The binder, a nanobody, covered a largely helical surface of a DUF4240 domain-containing protein from Actinomycetes, where acidic side chains lay among leucines, tyrosines and glycines. All structures and binding outcomes here were predicted by computer, and none was measured.

Target sequence: MNDFWEIIGSSPMRDDTDVQTALDRVAGRLSKVSTDGLVEFAGRLERCLYLLDRRDFAEIPVELPDGRAFSQTSDHFLYARCACVLSGAAEFDKVLQTGTGFERFVAPGLQGAEGLLYLAPEIYESRTGEEMMVRSEFSIEWMSNKDGWA

Starting binder: QVQLVESGGGLVQAGGSLRLSCAASGNIRRFRRMGWYRQTPGSQRELVATISSFGYFSAGNTNYVDSVKGRFTISGDNAKNTVYLQMSSLKPEDTAVYYCNLRQYKGLRRSSYYYWGQGTQVTVSS

A model of the two together, with the target as the first chain:
């Protein structure tokens, strides 16, 4: 069964090594998925990222090891949301249901999770020679989820 | 910005070998595709081979045009932002200007950032 969360799997998401391992796993699994399945995966990913598009998550500051902090940019927040999805269904559901636990995904060391955005499109284009088109009702641009920004 | 510098072209006899290099400098993103295209006078550039930054994910991240499969190998050195094209069993039909290409990915804009090198001439004599 090529369910979205079966493709994602789970990861502790502690550092960039965990990010790379998770991306390798997902890429390997997507390489065995049909071209229609790649589009479906991208659409499901967009929905998950949309659900995490919330003001309280976006307003969590980025804290550096030296104690400095700064606000998330829209890109930083997008990549933090990718890290949350890469951690797996259990952590994703917990973060959504409780509204707690997102802060650890804001860490700069997890920003490589942005690679999740590119796996299905890259595989699709490699197979077909055509750019992948995803039409979902969910925008991953921050502030698109009005309920999360009320 | 990004700059690409090709090297390794030249004149070689049919059946011979050459190794092309392309070094990228500037603001290079982790997630990218690099590759080689070639062009003869009067024709459009054609794909030769690509390798994605996902190269350490699996062996399936490379792509080749059919006419070079088994003869050309693309590889990368992520630490140097450099890709290589090992060309073996060269034929006169491989004569062309070879161009390095970089495609970078960024967030919502998953494509659109293309960069090209100046080109390096490969000439295969019979």
């Amino acid at each position: 069964m090529n369910d979205f969360w079966e493709i994602i799997g789970s990861s502790p998401m502690r550092d960039d090594t965990d990010v790379q391992t998770a991306l390798d796993r997902v890429a390997g699994r997507l390489s065995k998925v049909s071209t229609d399945g790649l589009v479906e995966f991208a659409g499901r990913l967009e929905r998950c990222l949309y659900l995490l598009d919330r003001r309280d998550f976006a307003e969590i500051p980025v804290e550096l090891p030296d104690g400095r902090a700064f606000s998330q940019t829209s890109d930083h927040f997008l990549y933090a949301r990718c890290a949350c999805v890469l951690s797996g269904a259990a952590e994703f559901d917990k973060v959504l249901q409780t509204g707690t636990g997102f802060e650890r995904f804001v860490a700069p060391g997890l920003q490589g999770a942005e690679g999740l955005l590119y796996l299905a499109p890259e595989i699709y284009e490699s197979r077909t020679g055509e750019e992948m088109m995803v039409r979902s009702e969910f925008s991953i641009e921050w502030m698109s989820n009005k309920d999360g920004w009320a | 910005q990004v700059q690409l510098v090709e090297s390794g072209g030249g004149l070689v006899q049919a059946g011979g070998s050459l190794r092309l290099s392309c070094a990228a400098s500037g603001n290079i993103r982790r997630f990218r595709r690099m590759g080689w295209y070639r062009q003869t006078p009067g024709s459009q550039r054609e794909l030769v081979a690509t390798i994605s930054s996902f190269g350490y994910f699996s062996a399936g991240n490379t792509n080749y045009v059919d006419s070079v499969k088994g003869r050309f190998t693309i590889s990368g050195d992520n630490a140097k932002n450099t890709v290589y094209l090992q060309m073996s069993s060269l034929k006169p039909e491989d004569t062309a200007v070879y161009y390095c290409n970089l495609r970078q990915y960024k967030g919502l804009r998953r494509s659109s950032y293309y960069y090209w090198g100046q080109g390096t001439q490969v000439t295969v004599s019979s």

Residues are numbered sequentially along each chain, not by an antibody scheme. Each mutant was built on, and compared with, the best design so far, called the working design.

## Mutant 1: F31H and G107L

In the binder, F31 of CDR1 lay against target L23, G112, E114, G115 and Y118, while the backbone of G107 in CDR3 hydrogen-bonded to target Y79 and Y118. Set against the starting design, the F31H/G107L mutant was far inferior in predicted binding. It could not be placed reliably on the target. Histidine may have been too polar for its site, or leucine too bulky.

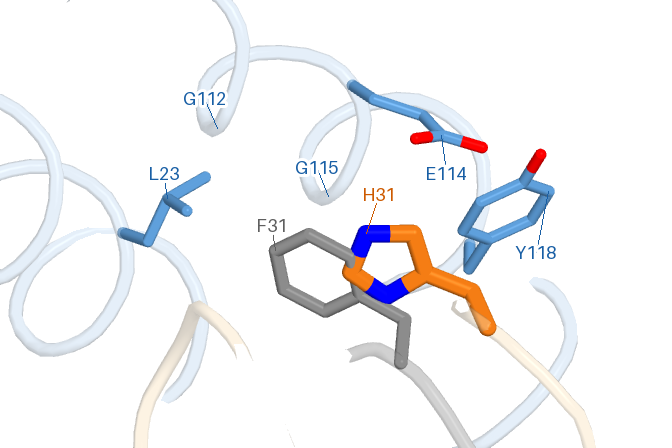
F31H is shown with target L23, G112, E114, G115 and Y118, with the old side chain gray, the new one orange and target residues blue. Here and below, any dashes link polar atoms that lie close in one sampled model; some don't hold up in repeat predictions, and the text doesn't count them.

## Mutant 2: R30K and F31N

R30K altered a CDR1 arginine that formed a salt bridge with target D16, and F31N replaced the neighboring ring with a small amide. The pair appeared to impair modelled binding severely, and no dependable complex emerged. Since lysine kept the charge, loss of the ring was the likelier cause.

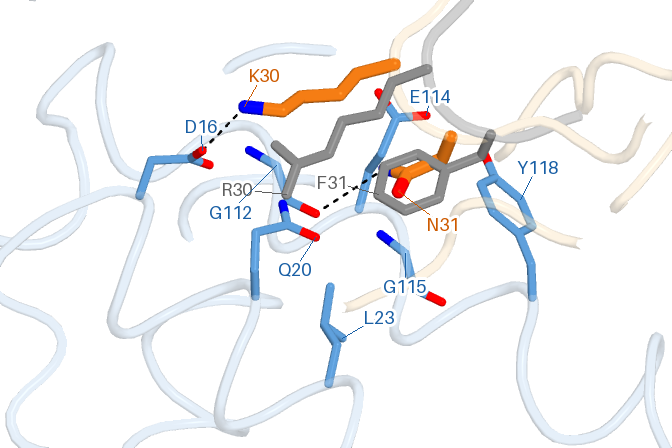
R30K and F31N are shown with target residues including D16, L23 and Y118.

## Mutant 3: R103K and R110A

R103K and R110A both fell in CDR3, where R103 formed a salt bridge with target E125 and R110 only grazed target Y118 and P121. The computed verdict was improved binding, and this mutant became the working design. K103 kept the bridge, A110 made no lasting contact, and binder Y105 gained packing against target E122. Lysine evidently sufficed for the charge pair, but the gain could not be assigned to either substitution.

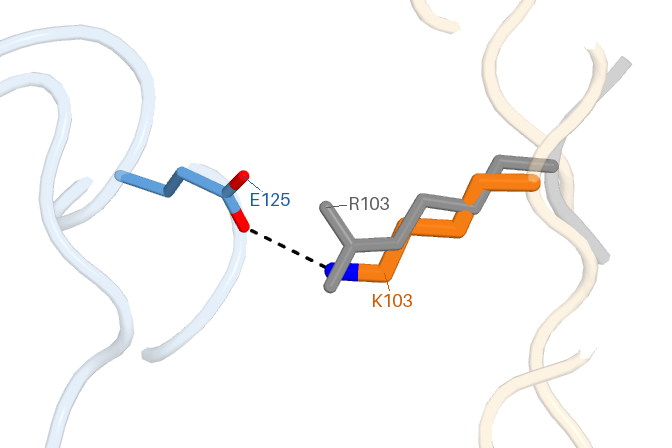
R103K is shown beside target E125.

## Mutant 4: R30I and S52R

R30I removed the arginine that paired with target D16 and now also hydrogen-bonded to target Q20. S52R replaced a CDR2 serine hydrogen-bonded to target E122. With both, the binder was expected to bind much less tightly. R52 formed a salt bridge with E122, but I30 found no steady partner, and binder F31 and Y56 lost their packing against target L23 and Q20, respectively. The new bridge apparently could not offset the loosening around position 30.

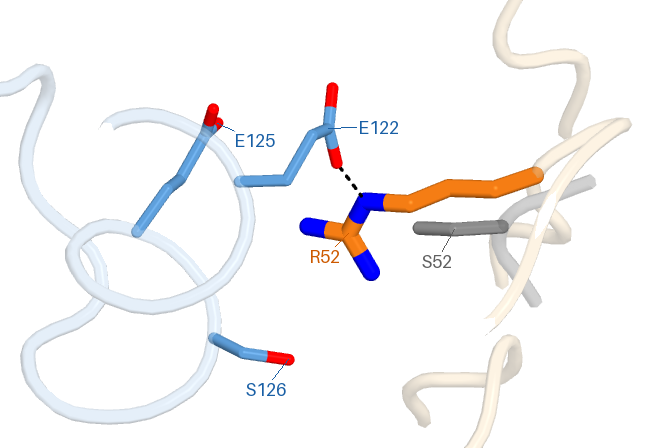
S52R is shown with target E122, E125 and S126.

## Mutant 5: R33A and G107I

R33A truncated a CDR1 arginine that bridged target E122 and E125, and G107I enlarged the glycine whose backbone bonded to target Y118. Predicted binding went down sharply. A33 had no stable contact, I107 rested against target D75 and Y79 without the backbone bond, and binder R30 lost its hydrogen bond to target Q20. The added packing was probably a poor exchange for these polar interactions.

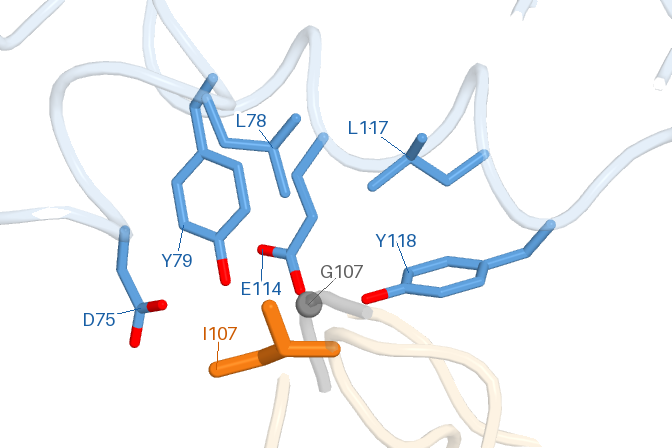
G107I is shown with target residues including D75, Y79 and Y118.

## Mutant 6: R29V and Y56E

Here R29V and Y56E were examined, replacing a CDR1 arginine paired with target E114 and a CDR2 tyrosine lying against target Q20. Modelled binding was diminished. V29 made no persistent contact, and E56 only brushed Q20. Both substitutions made the binder more negative, which plausibly suited this acidic surface poorly.

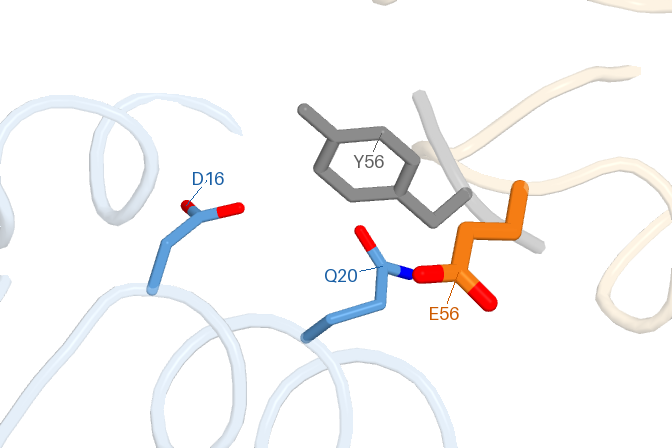
Y56E is shown with target D16 and Q20.

## Mutant 7: F31D and K103N

F31D replaced the ring seated against target L23, E114, G115 and Y118, and K103N removed the charge paired with target E125. Compared with the working design, the mutant was predicted to be greatly inferior, and its position on the target was uncertain. Repulsion between aspartate and target E114 may have compounded the loss of packing and of the salt bridge.

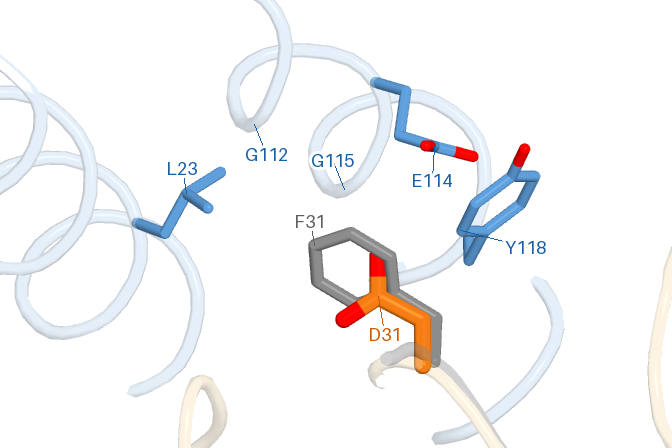
F31D is laid onto the earlier design's pose, with target L23, G112, E114, G115 and Y118.

## Mutant 8: R30G and Y56F

R30G deleted the side chain that engaged target D16 and Q20, while Y56F removed the hydroxyl from the ring resting on Q20. Together they appeared to weaken predicted binding greatly. No trustworthy binding geometry was obtained. Glycine, the more drastic change, was the stronger suspect, since it both removed a charge and could loosen CDR1.

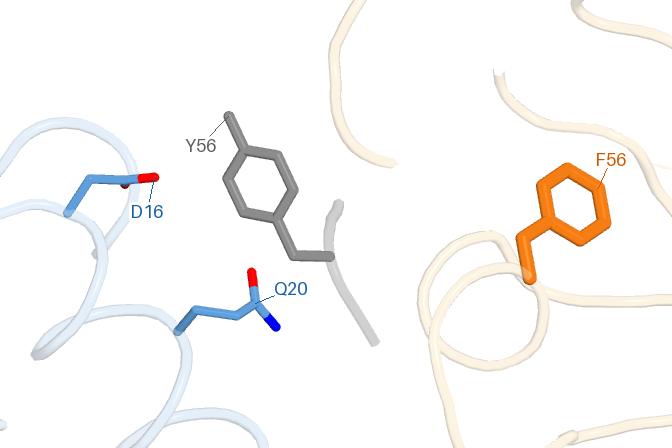
Y56F is laid onto the earlier design's pose, with target D16 and Q20.

## Mutant 9: Y56K and K103S

Y56K and K103S changed the binder's partners for target Q20 and E125, respectively. The computed verdict was much reduced binding, without a reliable placement. A new lysine in CDR2 seemingly could not make up for losing both a ring there and a well-positioned charge in CDR3.

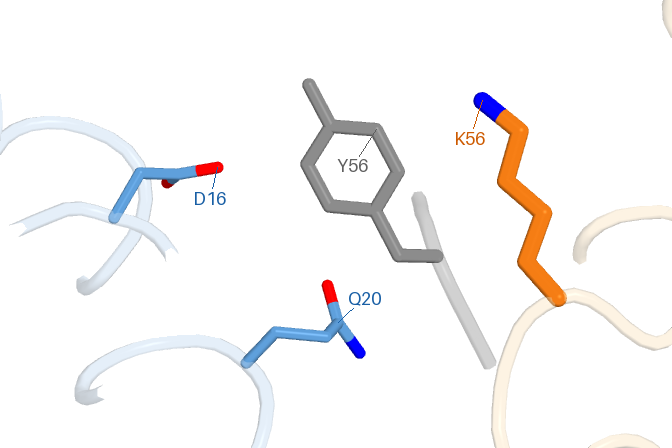
Y56K is laid onto the earlier design's pose, near target D16 and Q20.

## Mutant 10: F31W and F57L

F31W enlarged the ring lying against target L23, E114, G115 and Y118. F57L changed a CDR2 residue in marginal contact with target D24. With these substitutions, the binder was expected to bind far less tightly. The complex was too uncertain to assign contacts, but tryptophan may have been too large for the space over target G115.

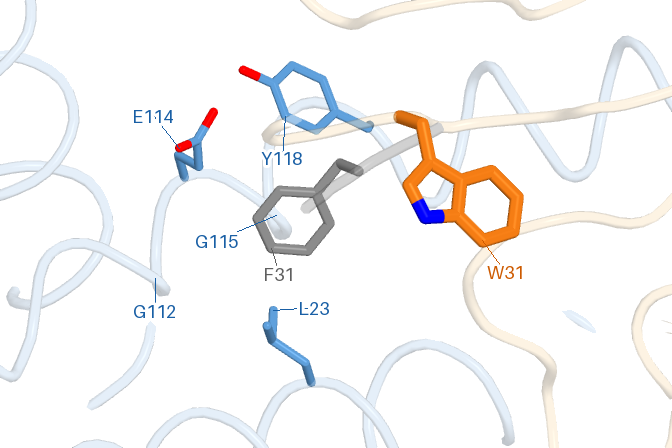
F31W is laid onto the earlier design's pose, among target L23, G112, E114, G115 and Y118.

## Mutant 11: R30Y and K106V

R30Y replaced the partner of target D16 and Q20, and K106V replaced a CDR3 lysine that skimmed target D75, Y79 and Y118. Predicted binding went down. Y30 held no steady contact, V106 only grazed Y118, and binder F31 lost its packing against target L23. As in mutant 4, this suggested that R30 helped to seat its neighbor.

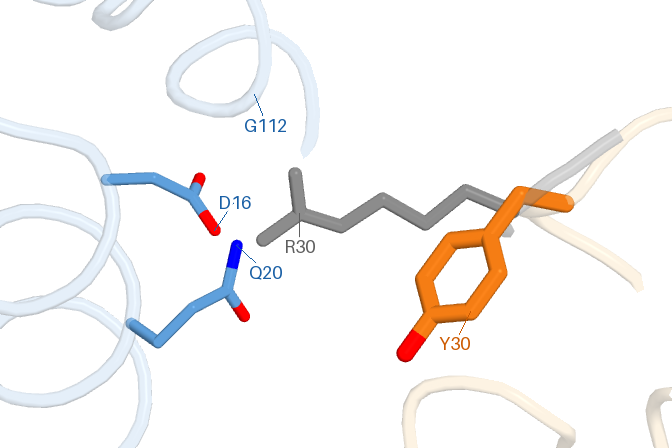
R30Y is shown with target D16, Q20 and G112.

## Mutant 12: G55V and S58V

G55V and S58V were examined in CDR2, where G55 lightly touched target Q20 and S58 had no regular partner. Modelled binding was enhanced, and both substitutions entered the working design. V55 packed against target A27, whereas V58 remained without stable contact. The added nonpolar contact at position 55 was a plausible reason, although it was not tested alone.

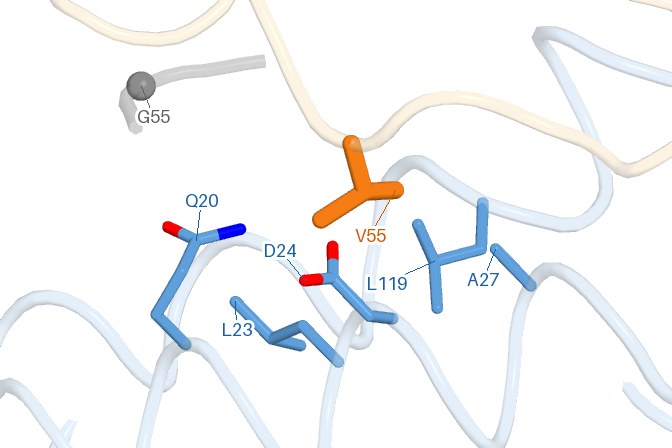
G55V is shown with the old binder laid onto the new pose, near target Q20, L23, D24, A27 and L119.

## Mutant 13: F57T and L108A

F57T and L108A shrank two hydrophobic binder residues: F57, which now lay against target A27, and L108 in CDR3, which contacted target I140 and E141. Set against the working design, the mutant was superior in predicted binding and replaced it. T57 scarcely reached target S31, and A108 retained only I140. These reduced contacts did not explain the gain.

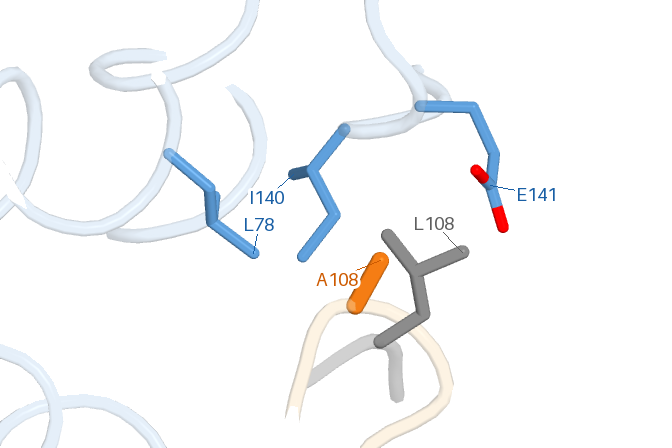
L108A is shown with target L78, I140 and E141.

## Mutant 14: F31L and A108P

F31L put an aliphatic group in place of the ring contacting target L23, G112, E114, G115 and Y118, and A108P changed the residue against target I140. The pair appeared to impair computed binding severely. The binder shifted, L31 lost L23 and G112, and P108 lay against target L78. Binder K103 gained a salt bridge with target E122, but binder F54 and V55 lost packing. Leucine may have filled the site incompletely, or proline may have distorted CDR3.

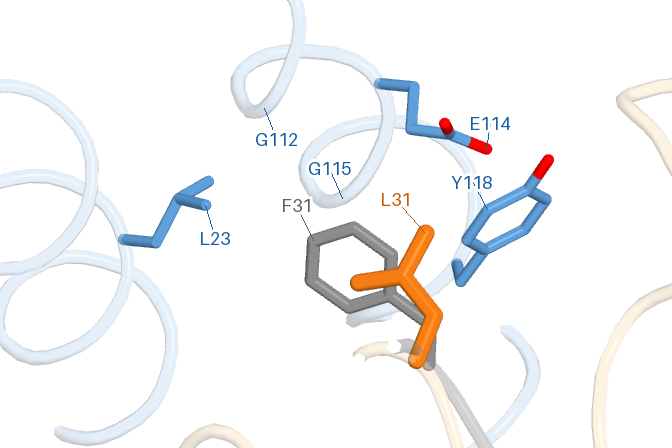
F31L is shown with target L23, G112, E114, G115 and Y118.

## Mutant 15: V55K and Y105I

V55K replaced a valine that by now packed against target E122 and I123. Y105I replaced a CDR3 tyrosine that lay on target Y118 and E122 and hydrogen-bonded to the latter. The predicted verdict was greatly reduced binding. K55 only brushed target D24, and I105 kept the packing without the hydrogen bond. Binder K103 and K106 gained salt bridges with target E122 and D75, while binder G107 and S112 lost hydrogen bonds to target Y79 and E131. Extra charge pairs apparently did not replace a close fit.

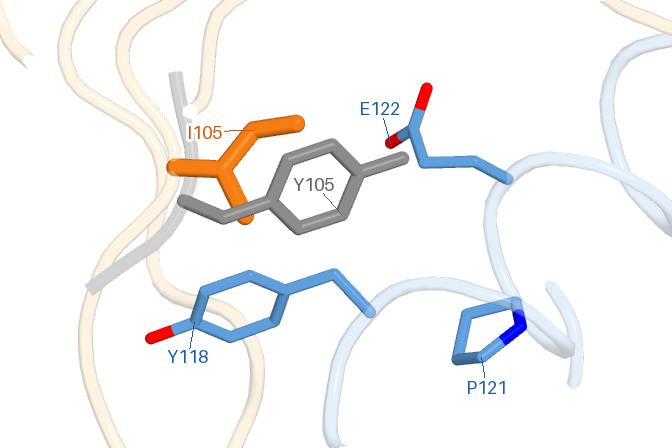
Y105I is shown with target Y118, P121 and E122.

## Final design and target preferences

Mutant 13 was the best design overall, carrying G55V, F57T, S58V, R103K, L108A and R110A. Its interface was modelled with confidence, and its predicted binding was far better than that of the starting binder.

Final binder: QVQLVESGGGLVQAGGSLRLSCAASGNIRRFRRMGWYRQTPGSQRELVATISSFVYTVAGNTNYVDSVKGRFTISGDNAKNTVYLQMSSLKPEDTAVYYCNLKQYKGARASSYYYWGQGTQVTVSS

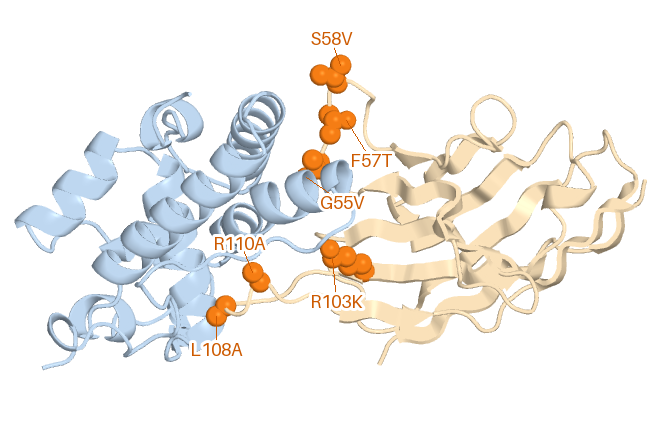
The final complex is shown with the target pale blue, the binder pale orange and side chains that differ from the start as orange spheres.

Because substitutions always came in pairs, preferences at single positions remained inferences. The predictions favored positive binder side chains directly opposite target acids: R29 at E114, R30 at D16, R33 at E122 and E125, and K103 at E125. They also favored phenylalanine at binder position 31, over the target's G112 and G115, as every mutant that replaced it fared far worse.

Around these anchors, the favored binder had rings at F54 and Y105 against target Y118 and E122, a compact nonpolar side chain at 55, and tyrosine retained at 56. Its S52 and S112 hydrogen-bonded to target E122 and E131, and its G107 backbone to target Y79 and Y118. Small residues sufficed at binder positions 57, 108 and 110. The predictions argued against removing the paired positive charges, adding acids to the interface, resizing F31, or placing bulky side chains at 52 or 107.